User: The target is UPF0102 protein SAMN04488242_1074, from Actinomycetes.

Target sequence: MVRLGKVSRALGNHGERCAARYLETLGLEIVERNWRCPRGELDIVAFDPAEDTLVFVEVKTRSGPGFGSPLEAITYAKARRLYQLALLWLGSSGRRARHIRVDGVGVLFGGGAPQISHIRGIAS

Starting nanobody, numbered sequentially along the chain: QLQLVESGGGLVQAGGSLRLSCTASGSTFIMGWFRQGPGKEREFVAYTDVSTGPTYYADSVKGRFTISRDNAKNTLYLQMNSLKSEDTAVYYCAAIDARNPRLIVWGKGTRVTVSS

A model of the two together, with the target as the first chain:
């Protein structure tokens, strides 16, 4: 018997894989997935070679047509947290990026192909 | 373009103290300190969220280093106390531009040498 939490984790993992594939279709290179530190985690770190930019992506996954889009769950506090985590990631990776961006990608599963929504440059 | 200039590095004996400064030429919303020791990868030291105030320290410096800011001078400080030989590094200031958070700016670094 599959527990609800186990199904939710599997759905989230699938959503992140969908988000990564979507980002690759835009020409981004996936640099890191599911990076963790004592302060939290980053879902996807990608690089946009066209803009010379590291992109820190928060992925939100939902199923069904429920209330709100997946991206409504990304608050200003969460966006600021992502910038803090980006600094920690830069410290651990040794990369000297000049341009960074924080994005949100929503993945909605509703019985057909997943629907992707993308907010570029979530400001804090 | 946002620019950062570090200063305050030098030679200091173990157990001593030193204060680093980082002056920003424009508005920032998160500022931090990183360091790179001889033969080591660059590592995080501390950051502050300029507008909301939270600070965070690497475990290796917690209790010994204090990050602070002078808004009138647009300057970030790192007070380093109880220095150890392992604190020897080039210290870099970094900031995220408040008006263009797509930009992270790095200073050129200031060298700190802790002798026994």
């Amino acid at each position: 018997m599959v527990r609800l939490g186990k199904v939710s984790r599997a759905l989230g993992n699938h959503g992140e894989r969908c988000a990564a594939r979507y980002l690759e279709t835009l020409g981004l290179e996936i640099v890191e997935r599911n990076w963790r530190c004592p302060r939290g985690e980053l879902d996807i770190v990608a690089f946009d070679p066209a803009e010379d930019t590291l992109v820190f992506v928060e992925v939100k996954t939902r199923s069904g047509p429920g209330f709100g889009s997946p991206l409504e769950a990304i608050t200003y506090a969460k966006a600021r947290r992502l910038y803090q985590l980006a600094l920690l990631w830069l410290g651990s990776s040794g990369r000297r990026a000049r341009h960074i961006r924080v994005d949100g990608v929503g993945v909605l599963f509703g019985g057909g192909a997943p629907q992707i929504s993308h907010i570029r440059g979530i400001a804090s | 373009q946002l620019q950062l200039v570090e200063s305050g590095g030098g030679l200091v004996q173990a157990g001593g103290s030193l204060r680093l400064s980082c002056t920003a030429s424009g508005s920032t919303f998160i500022m931090g300190w990183f360091r790179q020791g001889p033969g080591k990868e660059r590592e995080f030291v501390a950051y502050t969220d300029v507008s909301t105030g939270p600070t965070y320290y690497a475990d290796s410096v917690k209790g010994r280093f204090t990050i602070s800011r002078d808004n009138a001078k647009n300057t970030l400080y790192l007070q380093m106390n109880s220095l150890k030989s392992e604190d020897t590094a080039v210290y870099y200031c970094a900031a995220i531009d408040a008006r263009n958070p797509r930009l992270i700016v790095w200073g050129k670094g200031t060298r700190v040498t802790v002798s026994s």

Reply: All structures and binding effects here are predictions, not measurements.

User: Will changing binder Ile104 to Leu let it engage the target more strongly?

Reply: Yes, it is predicted to engage more strongly, so Leu104 is carried forward. Both residues form a backbone-to-backbone hydrogen bond with target Arg98 and rest against target Ile100, though leucine gives up the packing against Arg98. Its different branching may fit better, but the contacts do not explain the gain.

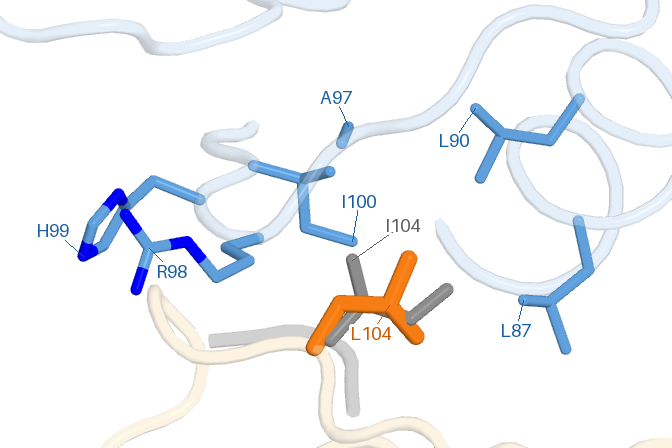
Binder Ile104 to Leu, with the old side chain gray, the new one orange, and target residues including Arg98 and Ile100 blue. The close-ups each come from a single predicted structure, whose polar contacts are dashed; a bond that most other predictions lack is treated as absent in the text.

User: Does Tyr56 to Glu reduce how well the binder holds on?

Reply: Yes, the predicted hold is reduced, and Tyr56 stays. Tyrosine lies against target Arg39 and Leu88. Glutamate adds a salt bridge to Arg39 but loses Leu88, suggesting that the charge pair cannot replace a ring covering a hydrophobic side chain.

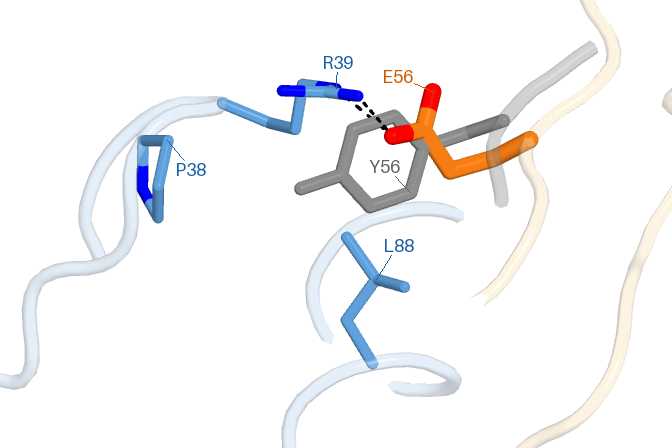
Binder Tyr56 to Glu, beside target Pro38, Arg39 and Leu88.

User: Summarise the effect of changing binder Ser51 to Gly and Pro101 to Leu together.

Reply: Predicted binding is enhanced, and both changes join Leu104. Glycine gives up serine's hydrogen bond to target Arg80. Leu101 keeps proline's contact with target Ser124 and packs against target Tyr83 in place of a backbone hydrogen bond. Covering that ring may help, but neither change is tested alone, so neither can take the credit.

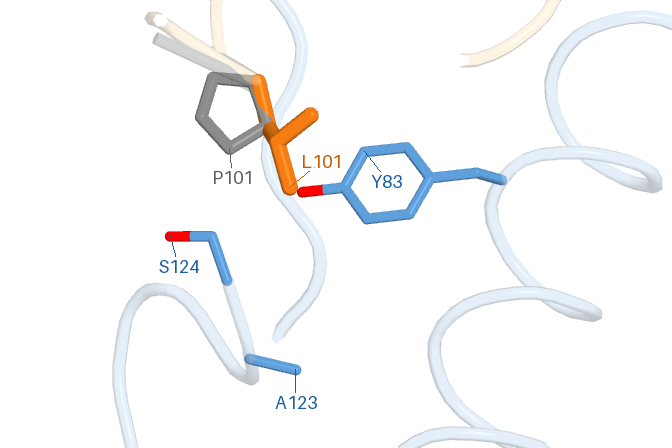
Binder Pro101 to Leu, with target Tyr83, Ala123 and Ser124.

User: Is binder Ile30 to Val bad news for binding?

Reply: Yes, modelled binding suffers, so Ile30 remains. Isoleucine spans Tyr83, Gln84 and Leu87 on a target helix, while valine, a carbon shorter, misses Tyr83. Binder Tyr47 also loses its hydrogen bond to Gln84. New contacts from binder Leu101 to target Tyr83 and Ala123 apparently do not compensate.

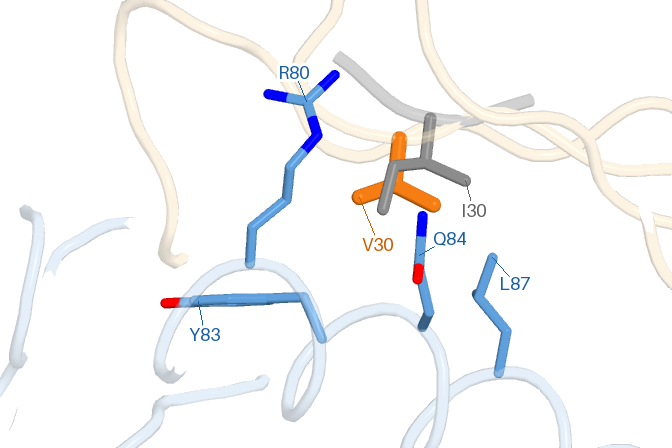
Binder Ile30 to Val, with target Tyr83, Gln84 and Leu87.

User: Where does a variant combining Ile30 to Val with Leu104 to Ala land relative to the best design so far?

Reply: Far below it in the predictions, and neither change is kept. Valine again misses target Tyr83, while alanine preserves the backbone bond to target Arg98. Binder Phe34 and Tyr56 lose target Leu90 and Leu88, respectively, and binder Trp106 trades its hydrogen bond to target Ala97 for contact with Leu90. Since Val30 alone costs less, shrinking residue 104 probably adds to the damage.

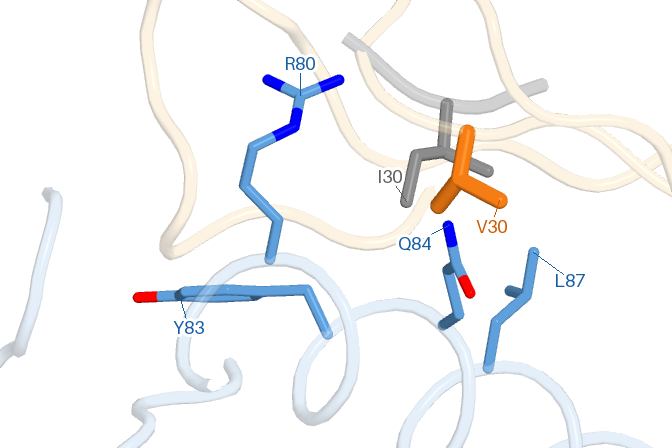
Binder Ile30 to Val in the paired variant, near target Arg80, Tyr83, Gln84 and Leu87.

User: With Gly51 and Leu101 now in the binder, is Tyr56 to Glu a gain-of-affinity change?

Reply: No, computed affinity drops sharply, so tyrosine stays. Glutamate again exchanges contact with target Leu88 for a salt bridge to target Arg39. That arginine also loses a hydrogen bond from binder Tyr47 and now sits near binder Lys62, whose like charge may repel it.

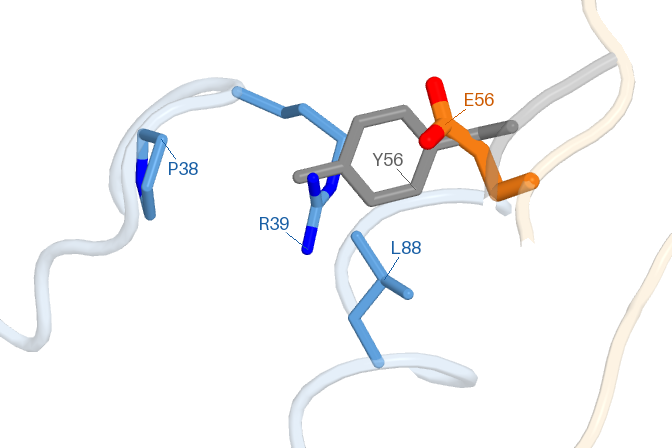
Binder Tyr56 to Glu, shown with target Arg39 and Leu88.

User: Will Leu101 to Met make the binder engage more strongly?

Reply: No, it is expected to engage about as strongly, and Leu101 is retained. Methionine keeps the contact with target Tyr83 but drops target Ser124, which suggests that touching the serine matters little.

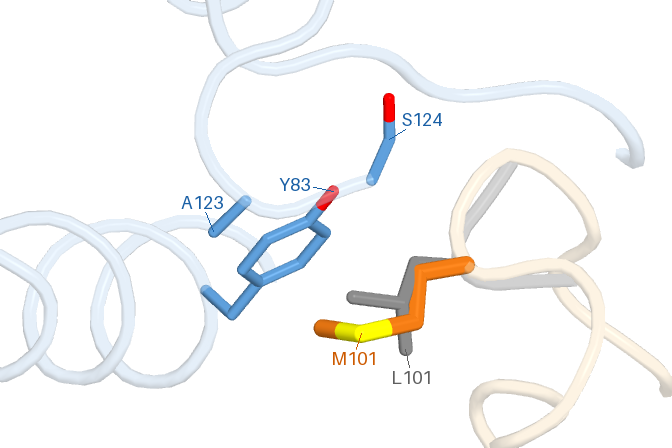
Binder Leu101 to Met, near target Tyr83, Ala123 and Ser124.

User: Does Leu103 to Ile loosen the binder's hold?

Reply: Yes, the predicted hold is much weaker, so Leu103 stays. Leucine only grazes target Arg98 and His99, and the variant cannot be placed reliably, so contacts offer no explanation. Possibly, branching next to the backbone disturbs neighbouring binder residues 102 and 104, which both bond to the target's backbone.

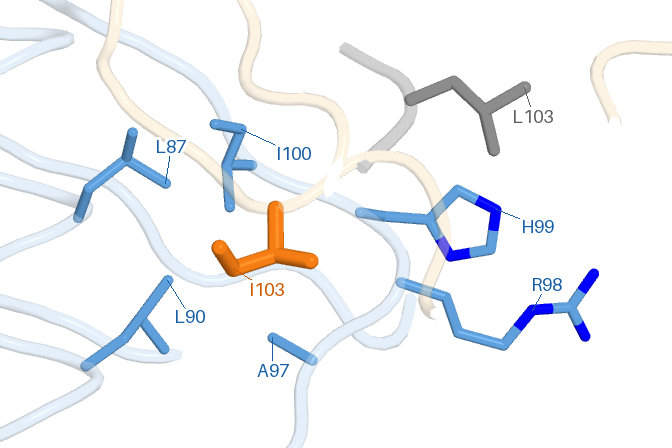
Binder Leu103 to Ile, overlaid on the earlier design's pose near target Arg98, His99 and Ile100.

User: Sum up what binder Asp49 to Val does to binding.

Reply: It enhances predicted binding, and Val49 enters the best design so far. Aspartate makes a salt bridge with target Arg80 and a hydrogen bond to target Gln84, whereas valine simply sits against Gln84. Elsewhere, binder Leu104 gains packing against target Arg98, and binder Arg42 loses its bond to the backbone of target Arg95. Stripping water from aspartate may cost more than its polar contacts repay.

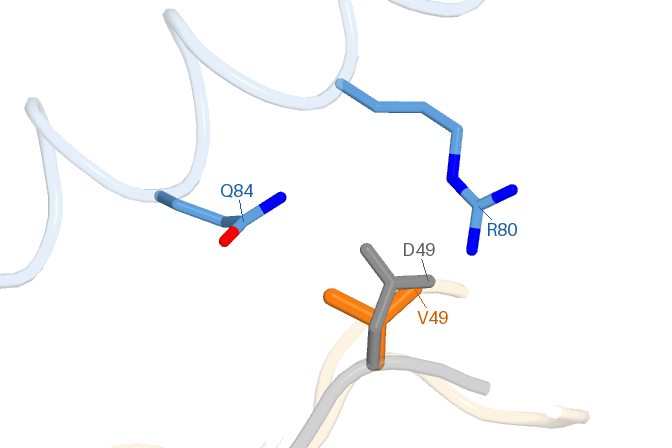
Binder Asp49 to Val, with target Arg80 and Gln84.

User: Is binder Tyr47 to Ser bad news?

Reply: Yes, computed binding suffers badly, and Tyr47 is kept. Tyrosine hydrogen-bonds to target Gln84 and lies across Gln84, Leu87 and Leu88, while serine hardly reaches Leu87. Binder Leu104 and Trp106 also lose their bonds to the target backbone, although binder Arg102 gains a salt bridge to target Glu51. The ring probably helps seat the wider interface.

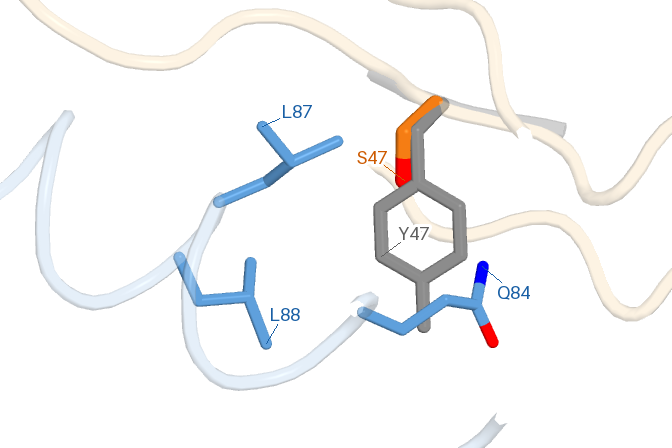
Binder Tyr47 to Ser, with target Gln84, Leu87 and Leu88.

User: With Val49 in the binder, where does Tyr56 to Glu land against the best design so far?

Reply: Far below it in predicted binding, so Tyr56 remains. Tyrosine contacts target Arg39 and Leu88, but this variant has no dependable modelled position to compare. The result fits the earlier inference that the ring matters.

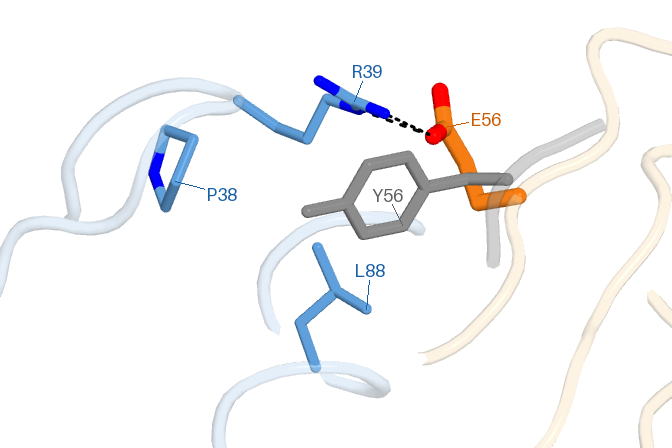
Binder Tyr56 to Glu, near target Pro38, Arg39 and Leu88.

User: Does binder Leu101 to Tyr bring a gain in affinity?

Reply: No, it reduces predicted affinity, and leucine stays. Tyrosine keeps target Tyr83 and Ser124 and adds Ala123, while binder Arg42 regains its bond to target Arg95. Binder Leu104 stops packing against target Arg98. The contacts give no clear cause, though a rigid ring may fit less well than leucine or methionine.

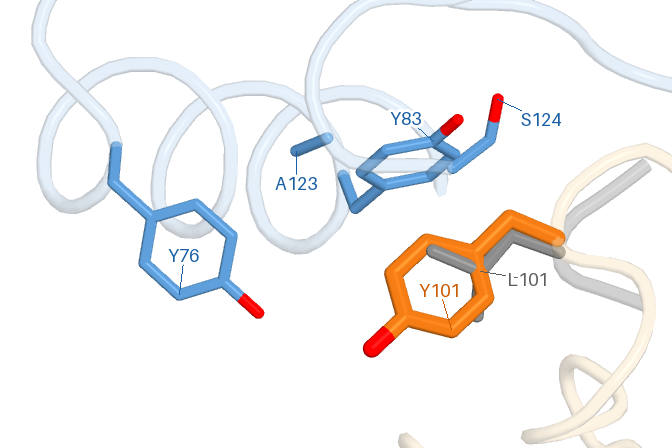
Binder Leu101 to Tyr, with target Tyr76, Tyr83, Ala123 and Ser124.

User: Will Arg102 to Lys plus Leu103 to Ile let the binder engage more strongly?

Reply: No, far less strongly in the predictions, so neither is adopted. Binder Arg102 pairs its backbone with target Ile100, and binder Leu103 brushes target Arg98 and His99, but the variant's placement is too uncertain to read new contacts. Ile103 alone is already very costly, so lysine's effect is unknown.

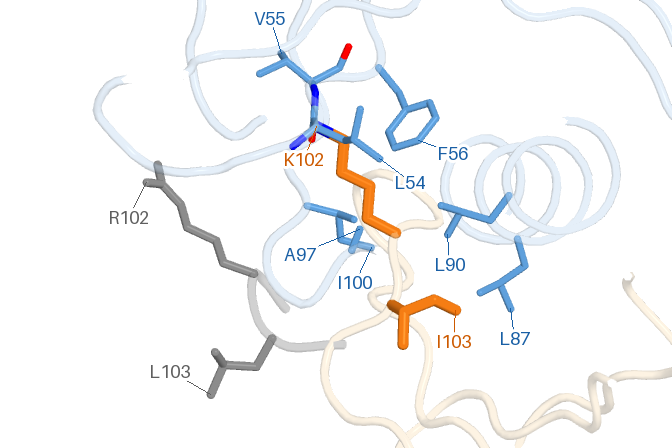
Binder Arg102 to Lys and Leu103 to Ile, overlaid on the earlier design's pose with target Leu87, Leu90, Ala97 and Ile100.

User: Does Phe29 to Met weaken the binder's hold?

Reply: No, the modelled hold is about the same, and Phe29 stays. Phenylalanine touches target Arg80 and Tyr83, while methionine touches Arg80 and Tyr76. Binder Leu101 likewise shifts from Tyr83 to Tyr76, among other rearrangements. This patch seems to accept more than one way of packing.

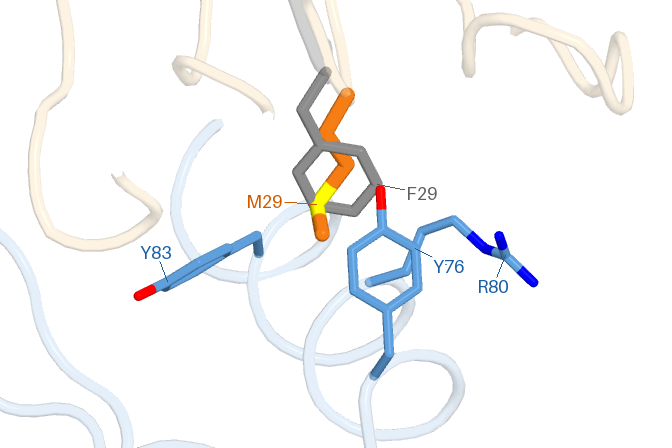
Binder Phe29 to Met, with target Tyr76, Arg80 and Tyr83.

User: Summarise the consequence of binder Ile96 to Met with Leu104 to Lys.

Reply: Predicted binding is greatly reduced, and both are set aside. Ile96 contacts target Tyr83 and Ile100, and Leu104 contacts target Leu87 and Arg98. The variant yields no trustworthy arrangement. A positive charge between that leucine and arginine could be unfavourable, but the two changes cannot be separated.

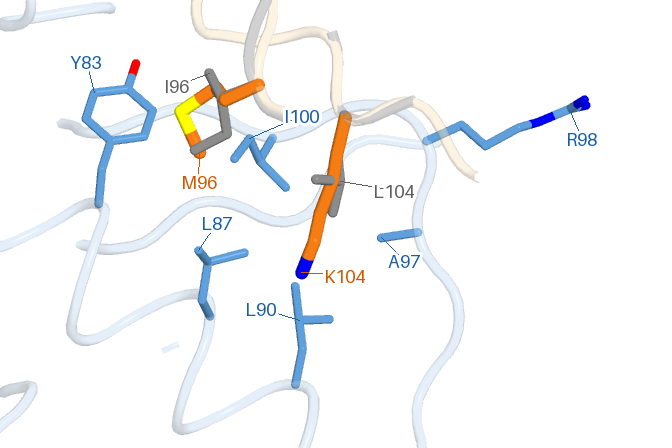
Binder Ile96 to Met and Leu104 to Lys, overlaid on the earlier design's pose with target Tyr83, Leu87, Arg98 and Ile100.

User: Is binder Leu104 to Gln a gain-of-affinity change?

Reply: No, expected affinity falls steeply, so Leu104 stays. Glutamine loses leucine's packing against target Leu87 and Arg98, along with the backbone bond to Arg98. It instead touches target Leu90 and Ile100 and hydrogen-bonds to the backbone of Ala97. Binder Phe34, Tyr47 and Tyr56 also lose packing against target leucines, suggesting that a polar group here unsettles the hydrophobic interface.

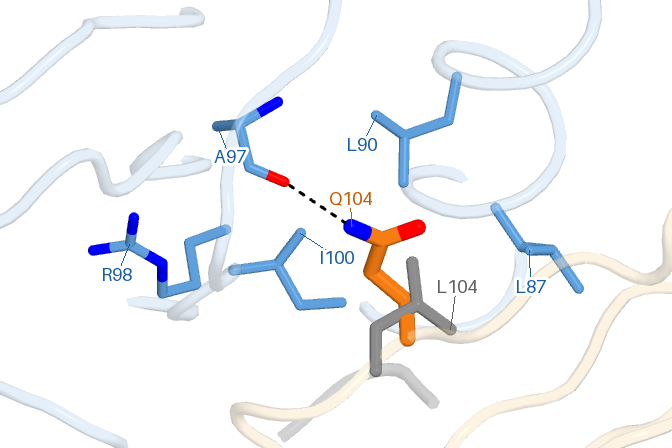
Binder Leu104 to Gln, with target Leu87, Leu90, Ala97, Arg98 and Ile100.

User: Which design is best overall?

Reply: The binder carrying Asp49 to Val, Ser51 to Gly, Pro101 to Leu and Ile104 to Leu. It ranks far above the start in predicted binding, and its interface is modelled with confidence.

Its sequence is: QLQLVESGGGLVQAGGSLRLSCTASGSTFIMGWFRQGPGKEREFVAYTVVGTGPTYYADSVKGRFTISRDNAKNTLYLQMNSLKSEDTAVYYCAAIDARNLRLLVWGKGTRVTVSS

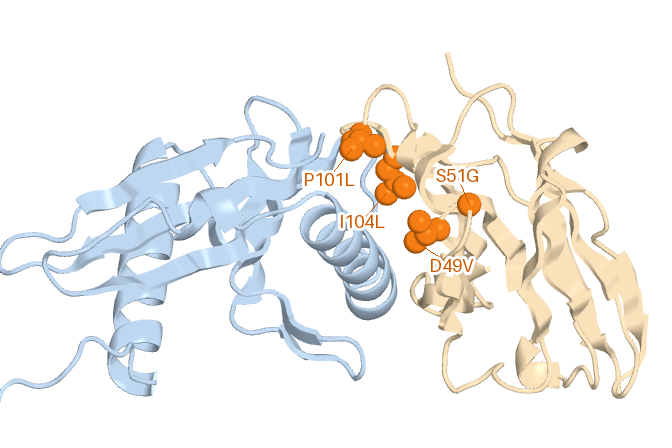
The whole final complex, with the target pale blue, the binder pale orange and side chains that differ from the start as orange spheres.

User: What does this target want from a binder?

Reply: The predictions favor hydrophobic cover over the target helix bearing Tyr83, Gln84, Leu87 and Leu88. On the binder, that means tyrosine rings at 47 and 56, isoleucine's reach at 30 and nonpolar valine at 49. Leucine or methionine suits 101, and phenylalanine or methionine suits 29. They also favor backbone pairing from binder 102 and 104 to target Ile100 and Arg98, with leucine at both 103 and 104.

They argue against shrinking binder residues 30, 47 or 104, and against isoleucine at 103, tyrosine at 101 or a polar side chain at 104. Although the target offers arginines near binder positions 49 and 56, the predictions favor packing over a salt bridge at both.